Side-chain replacements in an antibody Fv against an asparagine synthetase domain-containing protein

The target was an asparagine synthetase domain-containing protein from Actinomycetes, or possibly a single domain of it.

Target sequence: MPIRHWLRDEMYGWARDIVRDSQADHLVDLAAVSRMIDAHREGPIDHSRRIWTLLVFLIWHGIFVEDRIRPEIPEPAYPVML

The binding site was largely helical, with aromatic, aliphatic and basic side chains flanked by loops.

Starting Fv: VH: QVQLVQSGAEVKKPGSSVKVSCKASGGNIRKLIISWVRQAPGQGLEWMGWIFVYLGKPNYAQKFQGRVIITADESSNTAYMELNSLKSEDTAVYYCAKIDFFYDPDDPTDIALAPDIWGQGTMVTVSS VL: DIVLTQTPLSLPVSLGDQASISCRSSQSLVDSDGYTSLHWYLQKPGQSPKLLIYKVSNRASGVPDRFSGSGSGTDFTLKISRVEAEDLGVYFCSQDYDFDPDTFGAGTKLELK

A model of the two together, with the target as the first chain:
């Protein structure tokens, strides 16, 4: 799966939105995660493994702790990342 | 607190299939990420795949892609692993495990995923 | 493919001894951000594996401070400062540097002399 490339292009905005909307700032430095996503897109270093793990957690937190994300939405992007 | 209880031991012939169940109690399986790991006799652990139950999309280890099917049934609170085209080298104990998130206090931009609650294991023996 | 090689395969000890178990990776486990996802599990006889140490040196909840992990790059060590009877069993290292698949070492059996 070419997640490295997708996080630099078609999934970049989605990844930024997941971080922006998250309420997990007491556990994760969300501002730093946003900078990591930007550094992955703009720079030569591949941050995709850490970004992916963080997105899995932030999505899980958004569904089950925050009660904010609903899977009845036909959102194929979540299954692709997970 | 969640517990995982697996189906009983099975004896299978080469070329057949096995489907192992993993029933959650003390919690709703829809909230879980379930991993499947096997251990051949006297051998180490081998990861097979995992499923984020709520999203319903499994991920498979490359070695098992095409032979393994991982599913979950929220109504019975049970996850399943089906392994097809069995061979004698598939003889192993098969475990389900709940993946948890582990916070690193020295790095607030990193979360580890690792199984922490395991089922009791299901022995599958493949013999002619 | 990343191969984890554990040494020794069997480690006979007396209770109260210090024990040291090695895990060597076929390639560096340091990711592009300088972090390493190497974990340690204990499997007691007749039981399923239990997480002890995650990300090289972090003890899982309820794990006594006599367990410590260290290492970097390709060489990692689990130490038990004073072995107790409940510590006997097989210790596995594992890695998730490449998301698919997790790989495990072959195990080190900690057993009484």
């Amino acid at each position: 799966m070419p997640i490295r490339h997708w996080l630099r292009d078609e999934m970049y905005g989605w990844a930024r939105d997941i971080v922006r909307d998250s309420q997990a700032d007491h556990l994760v430095d969300l501002a730093a995660v946003s900078r990591m996503i930007d550094a992955h897109r703009e720079g030569p270093i591949d941050h995709s493994r850490r970004i992916w793990t963080l997105l899995v957690f932030l999505i899980w937190h958004g569904i089950f702790v925050e009660d904010r994300i609903r899977p009845e939405i036909p959102e194929p992007a979540y299954p692709v990342m997970l | 607190q969640v517990q995982l209880v697996q189906s009983g031991a099975e004896v299978k012939k080469p070329g057949s299939s096995v489907k192992v169940s993993c029933k959650a109690s003390g919690g709703n399986i829809r909230k879980l990420i379930i991993s499947w790991v096997r251990q051949a006799p006297g051998q180490g652990l081998e990861w097979m795949g995992w499923i984020f139950v709520y999203l319903g999309k499994p991920n498979y280890a490359q070695k098992f892609q095409g032979r393994v099917i991982i599913t979950a049934d929220e109504s019975s609170n049970t996850a399943y692993m089906e392994l097809n085209s069995l061979k004698s080298e598939d003889t192993a104990v098969y475990y389900c495990a709940k993946i948890d998130f582990f916070y690193d206090p020295d790095d607030p931009t990193d979360i580890a995923l690792a199984p922490d609650i395991w089922g009791q294991g299901t022995m599958v023996t493949v013999s002619s | 493919d990343i191969v984890l090689t554990q040494t020794p395969l069997s480690l006979p000890v007396s209770l109260g001894d210090q024990a040291s178990i090695s895990c060597r990776s076929s390639q560096s486990l340091v990711d592009s951000d300088g972090y390493t996802s190497l974990h340690w599990y204990l499997q007691k006889p007749g039981q399923s594996p239990k997480l002890l140490i995650y990300k090289v040196s972090n003890r899982a909840s309820g794990v006594p401070d006599r367990f410590s992990g260290s290492g970097s790059g390709t060489d990692f060590t689990l130490k038990i400062s004073r072995v107790e009877a409940e510590d006997l069993g097989v210790y596995f290292c594992s890695q998730d540097y490449d998301f698919d698949p997790d790989t495990f070492g072959a195990g080190t059996k900690l057993e009484l002399k």

HC and LC mark the binder's heavy and light chains, and residues with neither label belong to the target. Numbering is sequential along each chain, without an antibody numbering scheme. All structures and outcomes here were predicted by a model, and none was tested experimentally. Each variant was made from and compared with the baseline, the best design up to that point.

1. HC Y54->L replaced a CDR-H2 tyrosine that rested against target I63, F64 and P71. The replacement was expected to weaken the complex, and the starting design remained the baseline. The variant could not be placed reliably on the target, so there were no new contacts to explain why leucine fared worse.

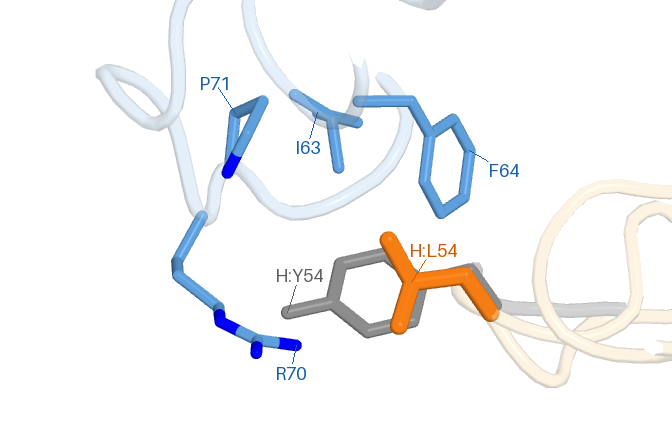
HC Y54->L is shown near target I63, F64 and P71, with the old side chain gray, the new one orange and target residues blue. The close-ups each come from a single predicted structure, whose polar contacts are dashed; the text counts only contacts that most of the models share.

2. HC Y103->V + HC I111->S + LC Y35->Q altered both chains. HC Y103 had touched target L27, HC I111 had nestled against T53, L54 and F57, and LC Y35 had leaned on R50. The computed verdict was a large loss, and the baseline stood. No dependable binding arrangement emerged. Putting a small polar serine against a mostly hydrophobic patch may have been costly, but its share of the loss could not be isolated.

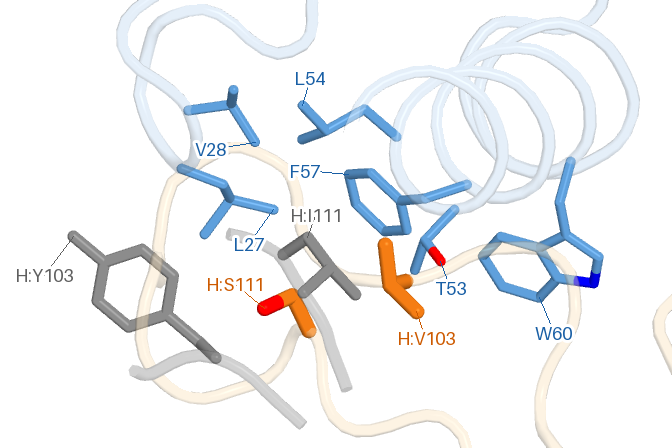
HC I111->S + HC Y103->V is overlaid on the earlier pose, near target L27, T53, L54 and F57.

3. HC L55->F enlarged a CDR-H2 leucine that touched target Y78. Predicted binding went up, and this variant became the baseline. The phenylalanine kept Y78 and also reached I59, I63 and L82. Its broad ring probably filled a hydrophobic space between the helix and the target's C-terminal stretch that leucine had only partly occupied.

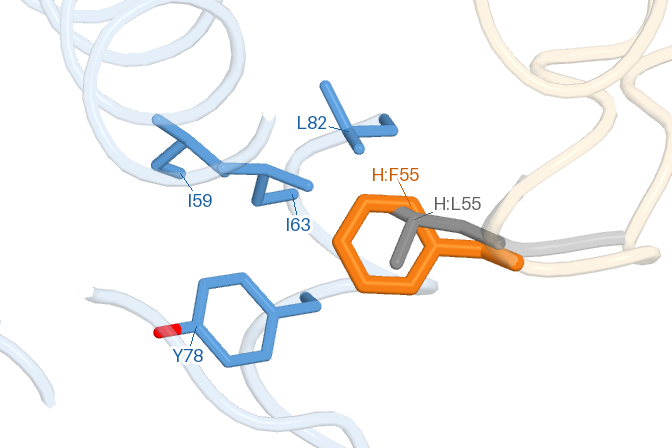
HC L55->F is shown among target I59, I63, Y78 and L82.

4. HC L113->Y changed a CDR-H3 leucine lying against target T53. The variant was predicted to be affinity-lowering and was set aside. Tyrosine still touched only T53. Elsewhere, LC D96 gained a salt bridge to R49, while HC Y103 lost the contact it had made with F57 in the baseline. The extra bulk found no new partner and may have disturbed the loop's packing.

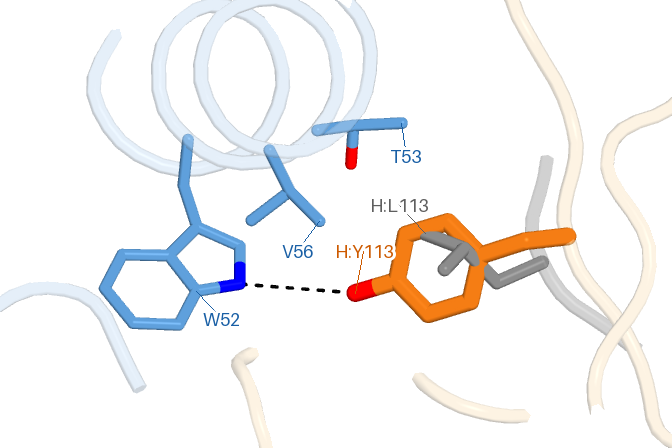
HC L113->Y is shown beside target W52, T53 and V56.

5. HC F101->G + HC Y103->L + HC L113->K reworked CDR-H3. In the baseline, HC F101 lay across target V56, F57 and W60, HC Y103 met F57, and HC L113 met T53. With these replacements, the Fv was expected to bind far less tightly, so none was kept. Its position on the target was uncertain. Removing rings and bringing a charge to a largely nonpolar surface were both plausible causes.

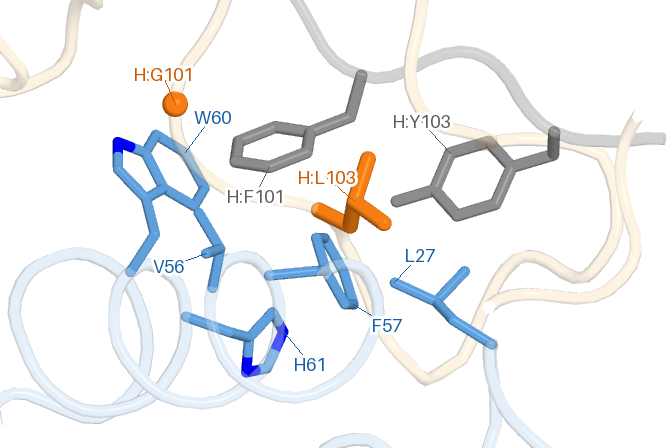
HC F101->G + HC Y103->L is overlaid on the earlier pose, near target L27, V56, F57 and W60.

6. LC D33->A removed a CDR-L1 carboxylate from a residue that hydrogen-bonded to target H47 and lay against H47 and R50. Modelled in complex with the target, the variant seemed a weaker binder and was dropped. Alanine only grazed M36 and R50. New hydrogen bonds joined LC S32 to H47 and HC I111 to R50, but HC P108 lost its backbone bond to D29 and HC L113 left T53. An acidic group near R50 may have helped hold the surrounding loops in place.

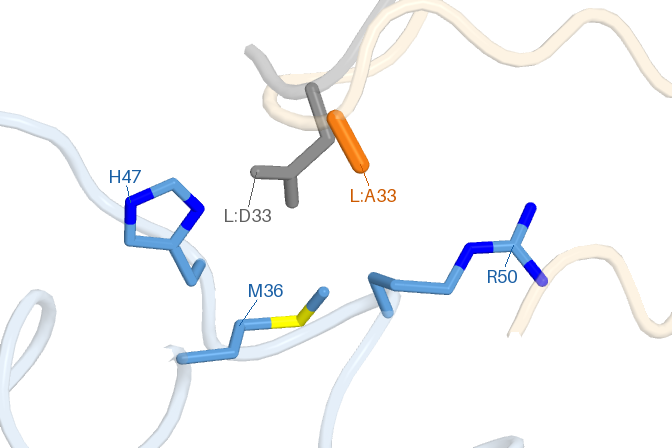
LC D33->A is shown with target M36, H47 and R50.

7. HC F101->H put a smaller, more polar ring where phenylalanine had covered target V56, F57 and W60. This was expected to weaken the complex, and phenylalanine stayed. The Fv adopted a different pose, with histidine touching and hydrogen-bonding to W52. That bond apparently did not make up for leaving the hydrophobic patch.

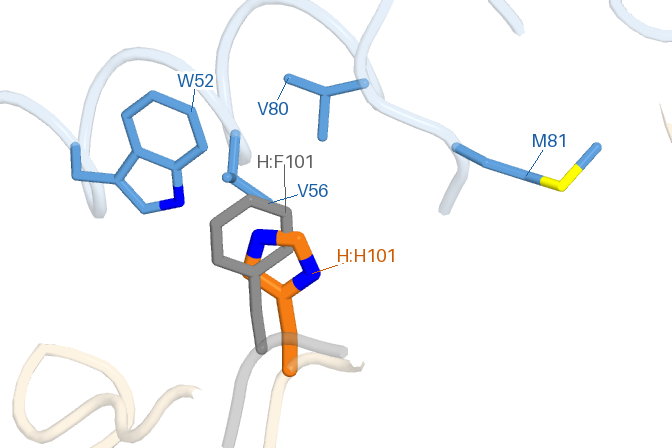
HC F101->H is shown near target W52 and V56, with the old binder overlaid on the new pose.

8. HC F101->L exchanged the same ring over V56, F57 and W60 for a branched aliphatic side chain. The predicted result was a large loss, leaving the baseline unchanged. No trustworthy pose was found. Since leucine is also nonpolar, the result suggested that this patch called for the shape or flat aromatic face of phenylalanine as well as its hydrophobicity.

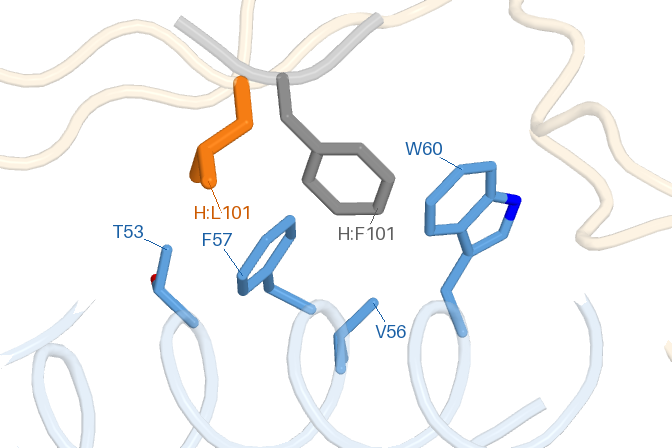
HC F101->L is shown with target T53, V56, F57 and W60.

9. LC D33->N turned the aspartate beside target H47 and R50 into a neutral amide of similar size. Computed binding fell far below the baseline, which was retained. Asparagine kept the H47 hydrogen bond and touched M36, but no longer R50. HC F52 and HC F55 both lost L82, and HC P108 lost its backbone bond to D29. The missing charge probably mattered, although the contacts did not clearly explain why asparagine cost more than alanine.

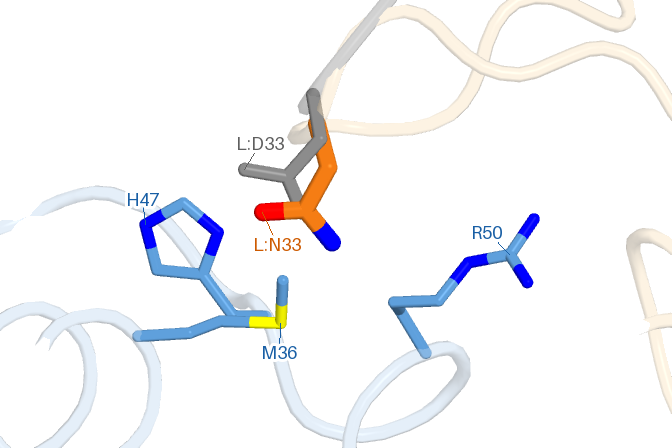
LC D33->N is shown beside target M36, H47 and R50.

10. HC F101->W enlarged the aromatic side chain facing target V56, F57 and W60. The model classed the variant as affinity-lowering, and it was not carried forward. Tryptophan held on to F57 and W60 but lost V56, and HC F52 lost L82. Aromatic character alone seemed insufficient, with the larger indole probably fitting less well than a phenyl ring.

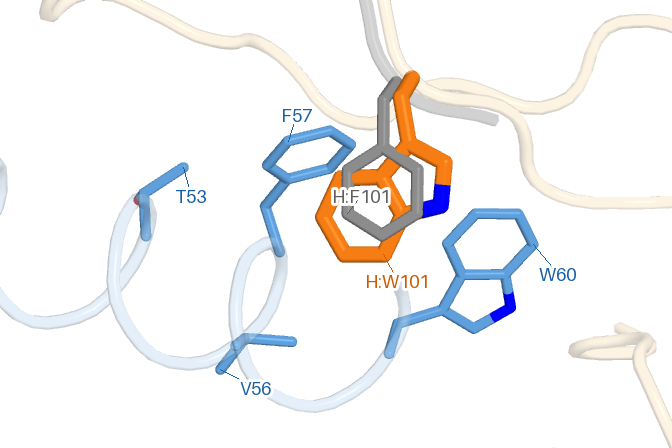
HC F101->W is shown near target T53, V56, F57 and W60.

11. HC K31->W + HC F52->Y + HC N59->Y changed CDR-H1 and CDR-H2 together. HC K31 had made a backbone hydrogen bond to target W60 and touched F64, HC F52 had sat against W60, F64 and L82, and HC N59 had just brushed L82. The Fv was predicted to hold the target much less tightly, and the set was discarded. The complex could not be modelled with confidence. All three side chains grew, so crowding was possible, but no single replacement could be blamed.

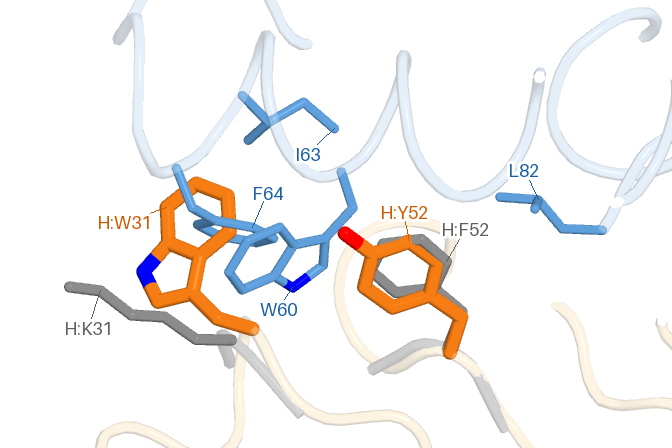
HC K31->W + HC F52->Y is overlaid on the earlier pose, near target W60, I63, F64 and L82.

12. HC Y54->V shortened the tyrosine that, in this baseline, touched target I63 and F64. In the modelled complex the variant appeared a stronger binder, and it became the baseline, with HC F55 retained. Valine met F64 and P71. HC R30 gained F64, HC F55 gained P71 and LC D33 formed a salt bridge with R50, though HC F52 lost F64. A compact, beta-branched residue may have let its neighbours settle closer. Leucine had been tried here before HC L55->F, so the contrast could have reflected either shape or context.

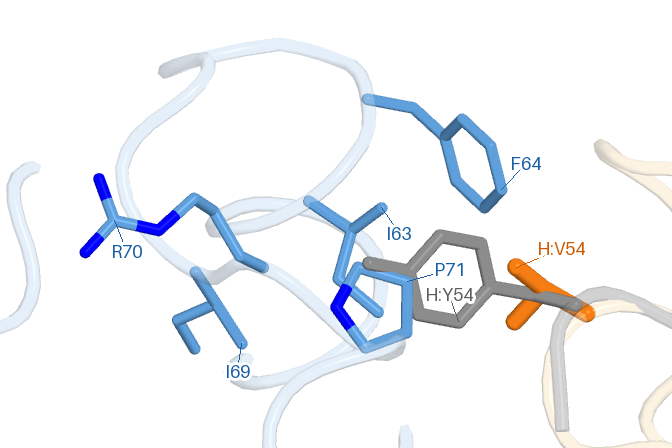
HC Y54->V is shown with target I63, F64 and P71.

13. HC I33->V trimmed a CDR-H1 isoleucine that made only glancing contact with target V56. The replacement was expected to loosen the complex, so isoleucine was kept. Valine had no persistent contact with the target, and HC K57 shifted to Y78, giving up its packing against P79 and its hydrogen bond to that residue's backbone. The isoleucine may have supported nearby binder residues more than its own contact suggested.

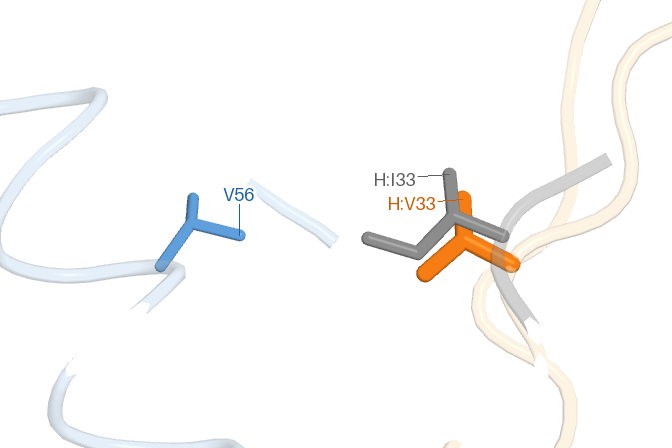
HC I33->V is shown near target V56.

14. LC S32->G + LC D33->A + LC Y35->E remodelled CDR-L1. LC S32 had skimmed target I45, D46 and H47, LC D33 had hydrogen-bonded to H47 and paired with R50, and LC Y35 had rested on R50. The computed verdict was a gain, and all three entered the baseline. LC E35 now lay along R50 and formed a salt bridge with it, while LC A33 touched H47 and made a backbone-to-backbone hydrogen bond with D46. LC G32 lightly brushed I45 and D46, and LC D98 gained a backbone hydrogen bond to R49. Because LC D33->A alone had been unfavorable in an earlier baseline, one likely reading was that glutamate had taken over as the acidic partner of R50.

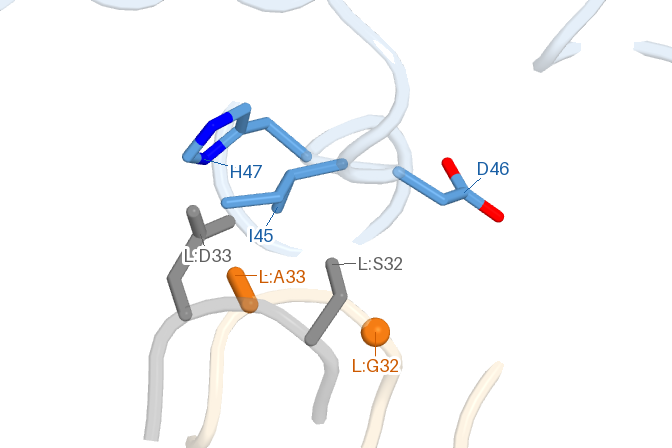
LC D33->A + LC S32->G is shown near target I45, D46 and H47, with the old binder overlaid on the new pose.

15. LC G32->S restored serine where glycine had only just reached target I45 and D46. Predicted binding went down against the baseline, and glycine stayed. Serine touched and hydrogen-bonded to H47, and contacts shifted around HC D110 and HC I111, but the salt bridges from LC E35 to R50 and from LC D96 to R49 disappeared. This reversal isolated a contribution from glycine, whose flexible backbone perhaps let the acidic side chains reach their arginines.

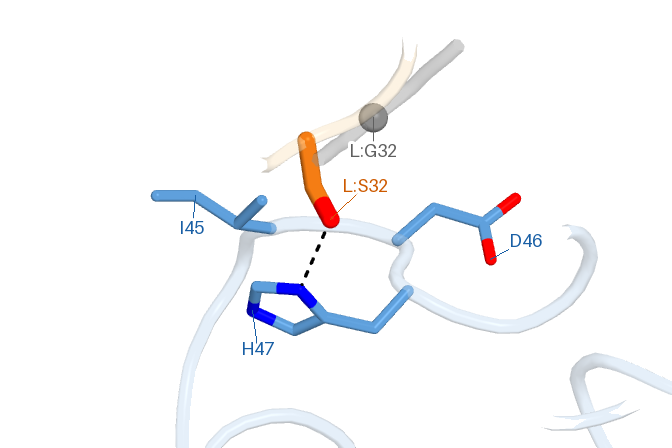
LC G32->S is shown near target I45, D46 and H47, with the old binder overlaid on the new pose.

The best design was variant 14, which carried HC Y54->V + HC L55->F + LC S32->G + LC D33->A + LC Y35->E. It was predicted to bind far better than the starting Fv, and its interface was modelled with confidence.

Final Fv: VH: QVQLVQSGAEVKKPGSSVKVSCKASGGNIRKLIISWVRQAPGQGLEWMGWIFVVFGKPNYAQKFQGRVIITADESSNTAYMELNSLKSEDTAVYYCAKIDFFYDPDDPTDIALAPDIWGQGTMVTVSS VL: DIVLTQTPLSLPVSLGDQASISCRSSQSLVDGAGETSLHWYLQKPGQSPKLLIYKVSNRASGVPDRFSGSGSGTDFTLKISRVEAEDLGVYFCSQDYDFDPDTFGAGTKLELK

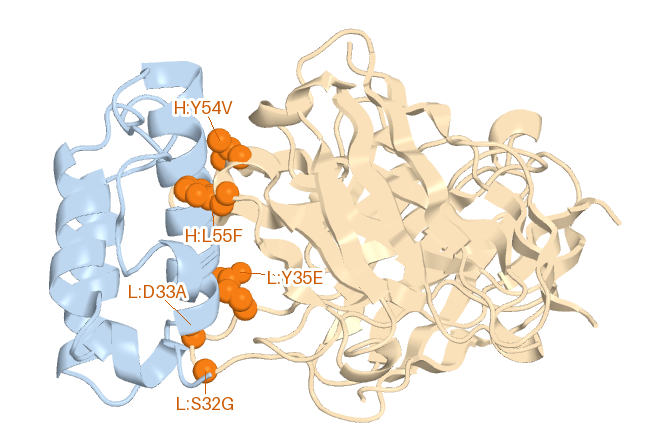
The whole final complex is shown with the target pale blue, the binder pale orange and the side chains that differ from the start as orange spheres.

Against this target, the predictions favored closely fitted nonpolar side chains on the heavy chain. Phenylalanine was preferred at HC 101, over target V56, F57 and W60, and at HC 55, among I59, I63, P71, Y78 and L82. Compact valine suited HC 54, against F64 and P71, while HC I33 and HC L113 did better than their replacements. HC K31, HC F52 and HC I111 also lined this surface, though none was varied alone.

Around target R49 and R50, the predictions favored acidic partners: LC E35 and HC D107 for R50, and LC D96 for R49. Glycine was preferred at LC 32, with alanine at LC 33 as part of the remodelled loop. The predictions argued against removing the CDR-L1 negative charge without supplying another, making HC 101 smaller, larger or more polar, adding bulk at HC 113, or accepting a new hydrogen bond at the cost of existing salt bridges or hydrophobic packing.